# Nanobody design against a molybdopterin synthase sulfur carrier subunit

The target is the molybdopterin synthase sulfur carrier subunit from Acidimicrobiales, possibly one domain of it.

Target sequence: MPRLLFFAAAREAAGLGAMDVTATTVSEAIGEAVARLPDSFGMVLPSCRVWLNGEPTDGHERCGEADEIAFIPPVSGGSL

Starting nanobody, numbered sequentially along the chain: EVQLVESGGGLVQAGGSLRLSCVASGIPFGDRLMAWYRQPPGNERDWVATIDDGEITLADSVKGRFTVSRDNAKNTLYLQMNSLEPEDTATYYCWDLFRQIWGQGTLVTVSS

Backbone model:
Amino acid sequence: MPRLLFFAAAREAAGLGAMDVTATTVSEAIGEAVARLPDSFGMVLPSCRVWLNGEPTDGHERCGEADEIAFIPPVSGGSL
Amino acid sequence: EVQLVESGGGLVQAGGSLRLSCVASGIPFGDRLMAWYRQPPGNERDWVATIDDGEITLADSVKGRFTVSRDNAKNTLYLQMNSLEPEDTATYYCWDLFRQIWGQGTLVTVSS
Repeated sequence: MPRLLFFAAAREAAGLGAMDVTATTVSEAIGEAVARLPDSFGMVLPSCRVWLNGEPTDGHERCGEADEIAFIPPVSGGSL
Repeated sequence: EVQLVESGGGLVQAGGSLRLSCVASGIPFGDRLMAWYRQPPGNERDWVATIDDGEITLADSVKGRFTVSRDNAKNTLYLQMNSLEPEDTATYYCWDLFRQIWGQGTLVTVSS
């Protein structure tokens, strides 16, 4: 099962730092997260970058047991 | 270039219904995740609903009153809004997650 990882504001909105999903593509994995997580996750999602195994994704990639999908909100003004 | 254009907004009395449309132009995107958001006057944009492949998820505040459908042959996403309340007054936007594009918005005003 692919694992979703939530950082910073995405973690706060999701209410947890990680979850496993049964989806087989990145797009489906995000849809499963939206369906299972609080409304606040749907609210923060447009501000997040979505990464598959540390790289950008366009959502078509297949994903499985060894894969990690990260939700990374933007760094606010005081960093980097 | 891919564009999203919302339509169907307007003035409606509380208890009424409206159906919003979001038409995608440019290269078709298939069944990937799309969503509806809304921005009430003077407030931040808020999540309304998500559709992915045919799985629909609604925000708690609109469950039982709103529904979403998609017609991929027309590249059109719909938001059916029933039992409208003044609190539903907002500009409604459709959003394509993987292309990171928003429509221009369509204003819905619900009067009592």

Every structure and every change in binding described here was computed with a structure prediction model; nothing was measured in the lab.

## The CDR3 tip beside V26, I30 and G59

The first round combined L58I in CDR2 with F98W at the tip of CDR3. Predicted affinity fell sharply, and the starting design stayed the running best. Binder F98 had rested against target V26, S27, I30, D58 and G59. W98 kept all of these neighbors and added V50 and T57, while residue 58 had no steady partner before or after. The contacts therefore do not explain the drop.

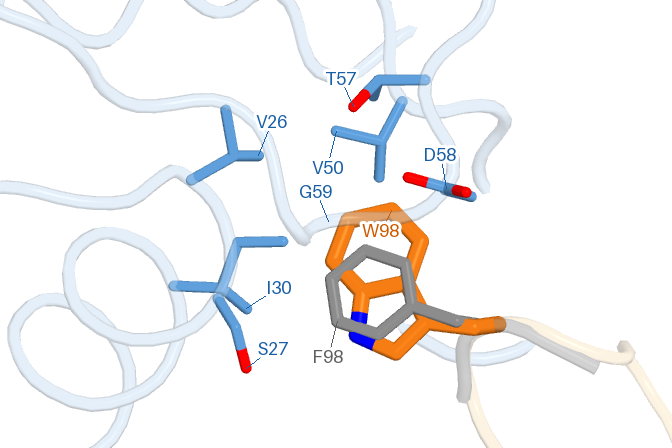
F98W with the old side chain in gray, the new one in orange, and target residues including V26, I30, V50 and G59 in blue. Each close-up shows one of several predicted models, with close polar atoms joined by dashes; the text counts only contacts that most of the models share.

The next round made four mutations: D52L, T57W and L58K in CDR2, and F98S in CDR3. The set was computed to be strongly unfavorable and was dropped. D52 had hydrogen-bonded to target S27, T57 had sat against V34 and A35, and F98 had filled its nonpolar site. The model found no dependable placement for the variant, so its new contacts cannot be read. One plausible factor is that serine is too small and polar to replace phenylalanine beside V26 and I30.

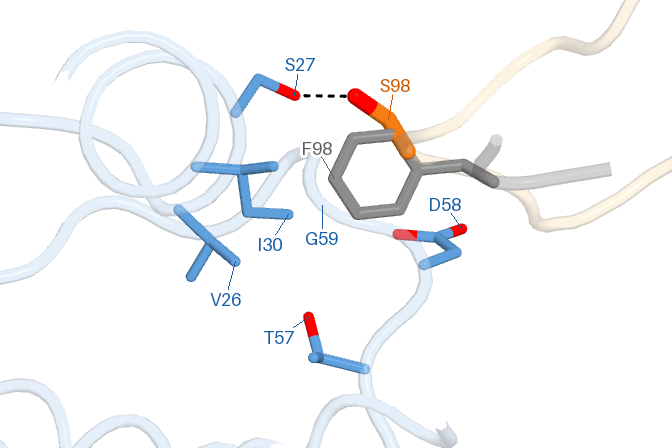
F98S beside target residues V26, S27, I30, D58 and G59.

W95Y and F98L, both in CDR3, were then tried on the starting design. Predicted affinity decreased by a large margin, leaving the running best in place. W95 had covered target L45 and P46; Y95 kept P46 and gained a side-chain hydrogen bond to its backbone, but lost L45. L98 touched only S27 and G59. Q100 gained side-chain hydrogen bonds to the backbones of P46 and C48, while R32 lost its contacts with D58 and H60. Leucine's smaller, non-aromatic side chain may have covered the F98 site less well.

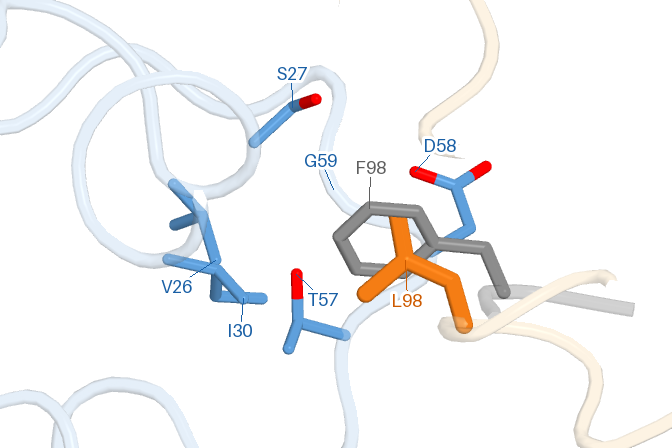
F98L beside target residues V26, S27, I30, D58 and G59.

Another round joined T50M and L58N in CDR2 to F98V in CDR3. This too was computed to be strongly unfavorable, and it was not carried forward. T50 had touched target V34, and F98 had held its usual site. No reliable arrangement of the variant emerged, so the cause is uncertain, though valine would be expected to fill less of the space that phenylalanine occupied.

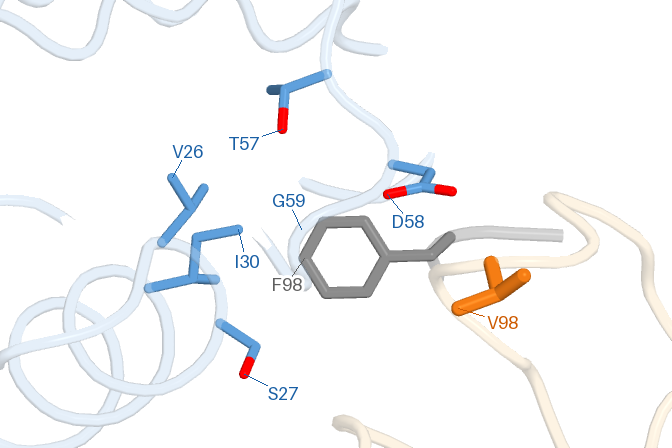
F98V beside target residues V26, S27, I30, D58 and G59.

## CDR1 over S27, I30 and H60

This round paired L33G in CDR1 with T50S and L58F in CDR2. Predicted affinity fell steeply, and the running best did not change. L33 had lain on target I30 while its backbone hydrogen-bonded to S27; T50 had touched V34. The variant had no trustworthy pose. Glycine has no side chain to cover I30, which may be part of the problem, but the three mutations cannot be separated.

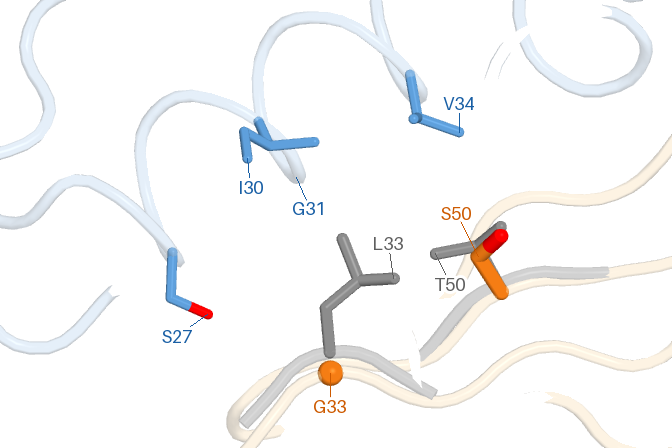
L33G and T50S laid onto the earlier design's pose, near target residues S27, I30, G31 and V34.

R32S and L33M in CDR1 were next combined with F98K in CDR3. The outcome was again a large decrease in predicted affinity, and the set was discarded. R32 had hydrogen-bonded through its side chain to the backbone of target D58 and rested on H60. The variant could not be placed with confidence. A charged lysine is probably a poor substitute for phenylalanine beside nonpolar V26 and I30, although the other two mutations may also have contributed.

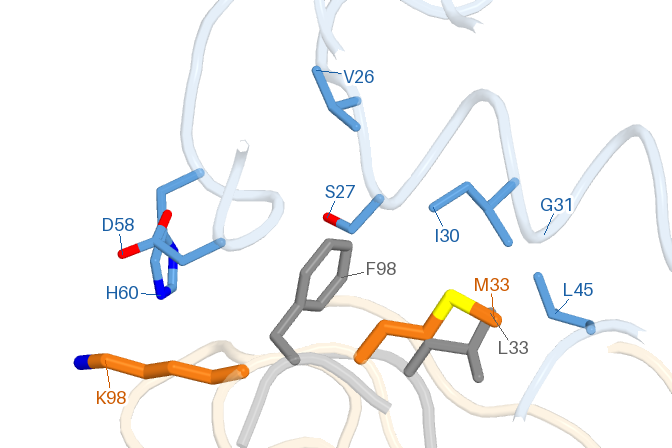
F98K and L33M near target residues V26, S27, I30, L45, D58 and H60.

## CDR2 along the helix from E28 to A35

D31G in CDR1 was tried with G54S and E55I in CDR2. Predicted affinity increased, and all three mutations were carried forward into a new running best. None of the original residues had a steady target contact. S54 now hydrogen-bonded to target E28, and I55 rested on E32 and A35, while G31 only grazed S27. R32 also reached G59, though D52 lost its hydrogen bond to S27. Removing two acidic side chains near an acidic stretch of the target may have helped; the separate contributions are unknown.

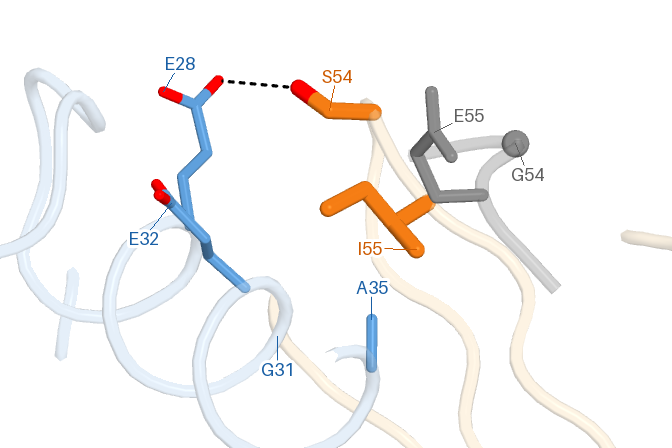
E55I and G54S near target residues E28, G31, E32 and A35.

On that design, a round changed R32S and M34N in CDR1 and D52A and T57A in CDR2. Predicted affinity rose again, and all four mutations were kept. S32 gave up the arginine's hydrogen bond to the D58 backbone and made only slight contact with S27 and H60. N34, like M34, had no steady contact. A52 still brushed S27, E28 and G31, and A57 held V34 and A35 as T57 had. Elsewhere, the backbones of G30 and G31 gained hydrogen bonds to H60 and S27, while L33 lost its own to S27. Taking the negative charge of D52 away from E28 may have contributed.

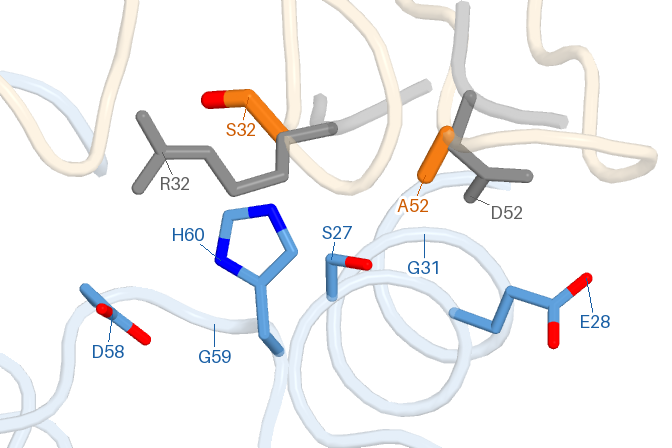
R32S and D52A near target residues S27, E28, D58, G59 and H60.

A52R and L58K, both in CDR2, followed. Together they were computed to be strongly unfavorable, so A52 and L58 remained. R52 lay more firmly on target S27 and E28, and K58 touched D39 as lightly as L58 had. The G30 backbone lost its hydrogen bond to H60, and D53 moved away from E28. Opposite charges facing E28 and D39 were thus not enough; the much larger side chain at 52 may have disturbed the loops around it.

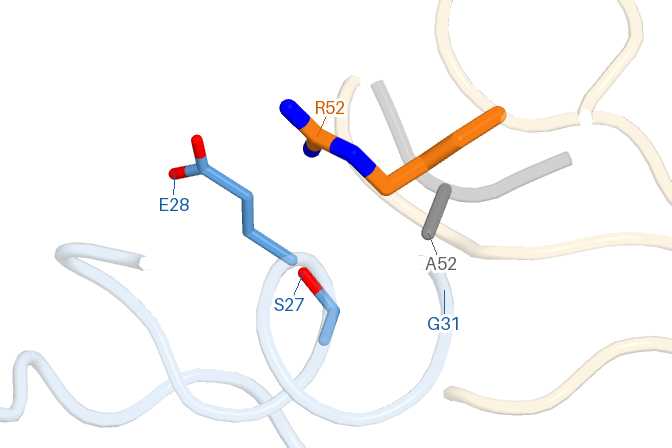
A52R near target residues S27, E28 and G31.

The following round put L33I in CDR1 together with D53L, L58E and A59L in CDR2. Predicted affinity dropped heavily, and the running best stood. I33 touched target S27 as well as I30, L53 stayed against E28, and L59 settled on D39, which A59 had only grazed. E58 lost the slight contact with D39. The G30 hydrogen bond to H60 disappeared, and L97 exchanged I30 and V50 for L45. One possible reason is that nonpolar leucines gain little from lying against acidic E28 and D39.

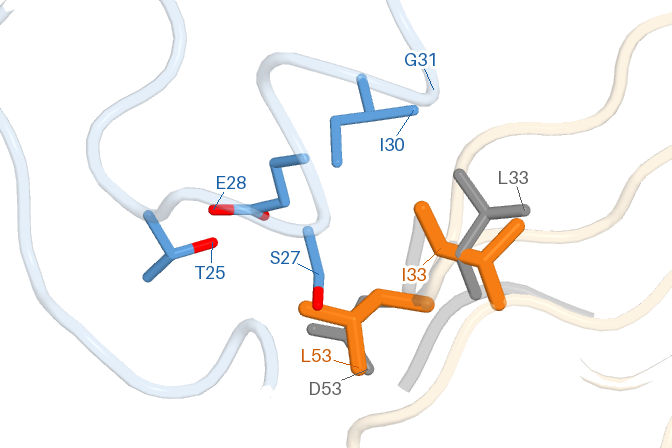
L33I and D53L near target residues S27, E28, I30 and G31.

D53N in CDR2 was then paired with W95L in CDR3. Predicted affinity was about level with the running best, which was retained. N53 replaced a like-charge approach to target E28 with a hydrogen bond. L95 still touched P46 but gave up L45, and L97 moved from V50 to L45. A better partner for E28 may have been offset by the smaller side chain at 95, but the pair does not show this.

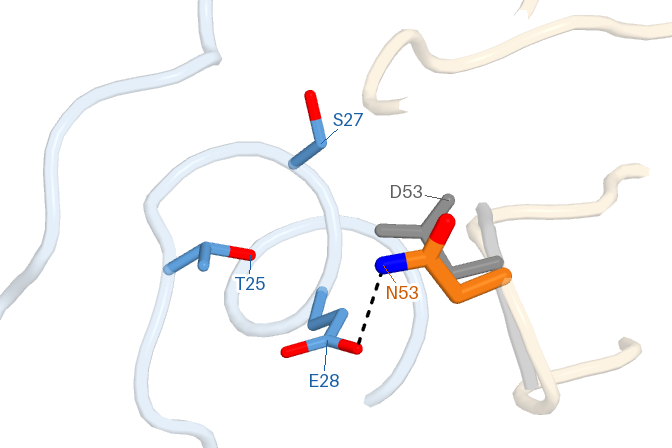
D53N near target residues T25, S27 and E28.

## CDR1 and CDR3 around I30, L45 and D58

G30T and L33F in CDR1 were combined with F98Q in CDR3. Predicted affinity fell plainly, and none of the three was kept. T30 lost the backbone hydrogen bond to target H60, and G31 lost its own to S27. F33 spread over I30, G31, V34 and L45, but Q98 kept only D58 of the wide F98 site. Polar glutamine was probably a poor match for V26 and I30.

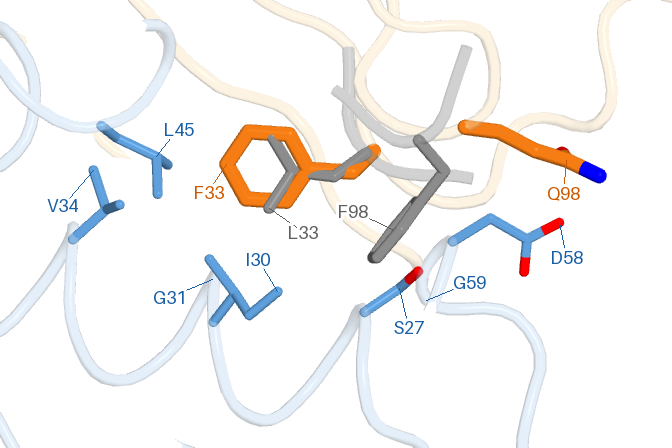
F98Q and L33F near target residues S27, I30, V34, L45, D58 and G59.

G31L in CDR1 was tested alongside D53G in CDR2. The computed result was nearly unchanged, so the running best stayed as it was. L31 kept its backbone hydrogen bond to target S27 and added contact with H60, while G53 only skimmed E28. L33 gained a backbone hydrogen bond to S27 as G30 lost its bond to H60. These gains and losses may have balanced.

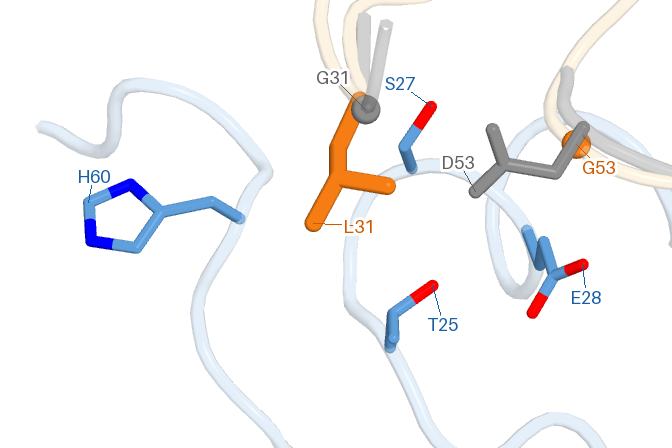
G31L and D53G near target residues S27, E28 and H60.

A57M in CDR2 and W95V in CDR3 came next. The pair brought a steep fall in predicted affinity and was rejected. A57 had fitted against target V34 and A35, and W95 had covered L45 and P46. With no dependable pose for the variant, the cause stays open; valine offers much less surface than tryptophan, and that may have mattered.

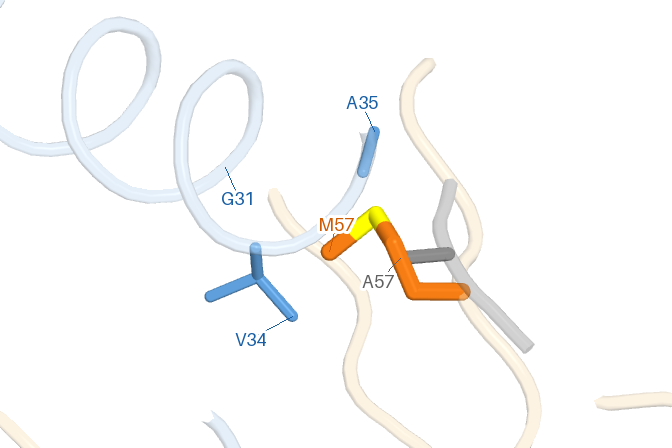
A57M near target residues G31, V34 and A35.

A broader round made S32N, L33F and A52F, with F98M in CDR3. It was computed to be strongly unfavorable, and the running best was untouched. N32 lost the light contacts of S32, F33 covered target I30 and L45, and F52 pressed on S27, I30 and G31. M98, however, retained only D58. The added aromatic contacts may not have made up for losing the one at 98.

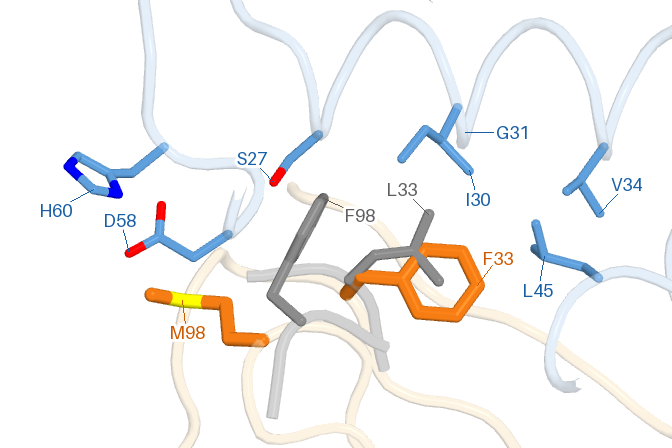
F98M and L33F near target residues S27, I30, V34, L45, D58 and H60.

G31T in CDR1, A52V in CDR2 and L97F in CDR3 were also tried together. Predicted affinity decreased, though less severely, and the earlier residues stayed. F97 kept target I30 and V50 and added L45, and V52 sat against S27. T31, however, lost the backbone hydrogen bond to S27, and G30 lost the one to H60. Those lost polar contacts may have outweighed the extra nonpolar ones.

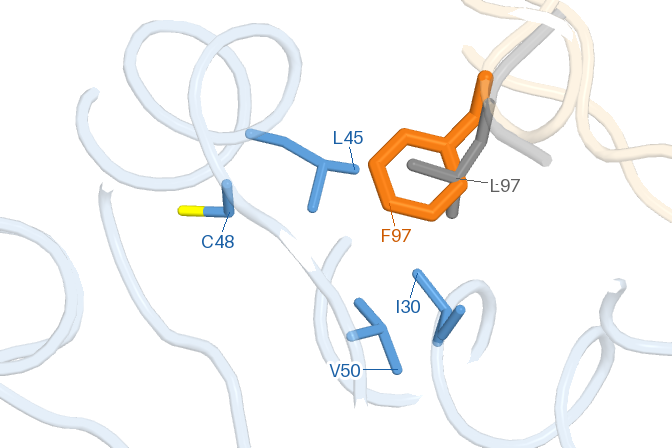
L97F near target residues I30, L45, C48 and V50.

## CDR1 and CDR2 near E28 and H60

G30E in CDR1 was joined to D53G in CDR2. Predicted affinity improved, and both mutations entered the running best. E30 preserved the backbone hydrogen bond to target H60, with no contact seen for its new side chain. G53 barely met E28, where D53 had brought a like charge close. Relief of that repulsion may have helped, but D53G with G31L had been merely level, so it cannot take the credit alone.

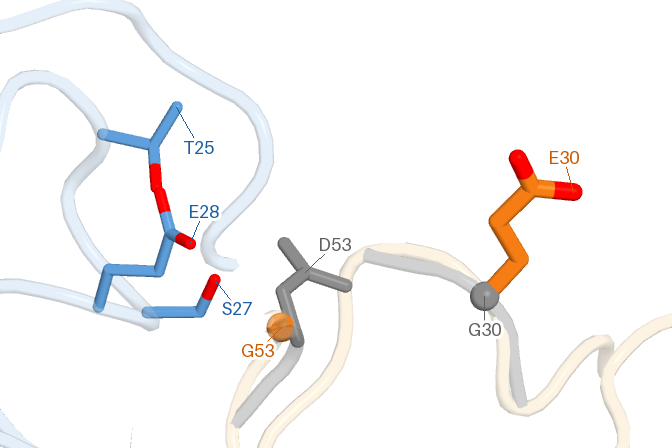
D53G and G30E near target residues T25, S27 and E28.

S32Q in CDR1 was then combined with L97I and F98M in CDR3. Predicted affinity fell sharply, and the running best was kept. Q32 lightly reached target S27, D58 and H60, but I97 lost V50, and M98 again held only D58. Backbone hydrogen bonds from E30 to H60 and S54 to E28 were also lost. As before, methionine may have been a poor replacement for the aromatic ring at 98.

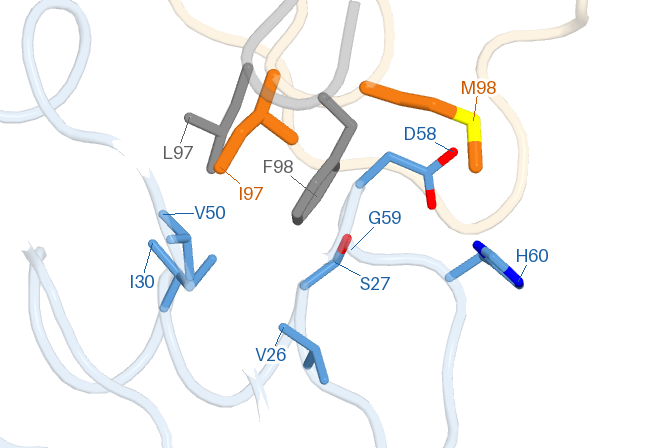
F98M and L97I near target residues V26, I30, V50, D58 and H60.

## The complete interface

The overall best design was the one that added G30E and D53G to the seven mutations kept earlier. Its predicted affinity was far above that of the starting nanobody.

Final nanobody: EVQLVESGGGLVQAGGSLRLSCVASGIPFEGSLNAWYRQPPGNERDWVATIAGSIIALADSVKGRFTVSRDNAKNTLYLQMNSLEPEDTATYYCWDLFRQIWGQGTLVTVSS

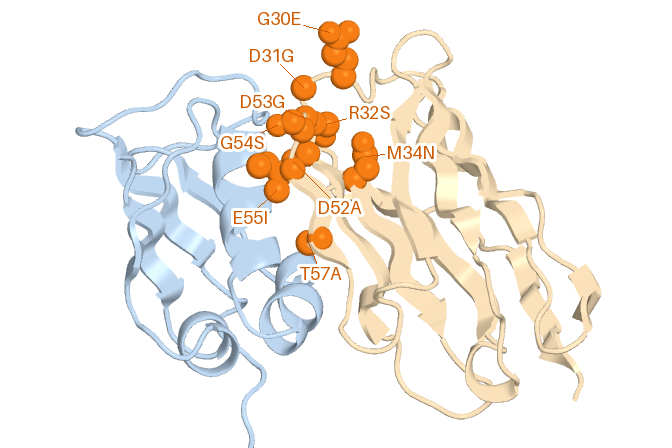
The whole final complex, with the target in pale blue, the binder in pale orange, and the side chains that differ from the start as orange spheres.

## What this target wants from a binder

The predictions favor an aromatic anchor at F98, against target V26, S27, I30, T57, D58 and G59. Every round that replaced it fared worse, even with tryptophan, but always alongside other mutations. Nearby, L97 covers I30 and V50, and L33 covers I30; replacements at either position appeared only in losing sets, so leucine is the safer choice.

W95 suits L45 and P46. Its replacements lost L45 where a pose could be read, although W95L with D53N was level. Y37, W47 and W102 also line the surface around V34, G42, M43 and P46, but they were never varied.

Facing E28, the predictions lean toward few acidic side chains and small residues: A52, G53 and S54, with nonpolar I55 alongside. Positive charge is not a simple remedy, since A52R with L58K did badly. At 57, threonine and alanine both fit V34 and A35, while the sets with tryptophan or methionine failed. In CDR1, the backbone hydrogen bonds from E30 to H60 and G31 to S27 are worth preserving, though losing the first was tolerated once.

What to avoid, then, is shrinking or adding polarity at F98, placing bulk at 52 or 57, and crowding acids near E28. Since most mutations were tested in groups, each of these preferences remains a prediction to be checked one position at a time.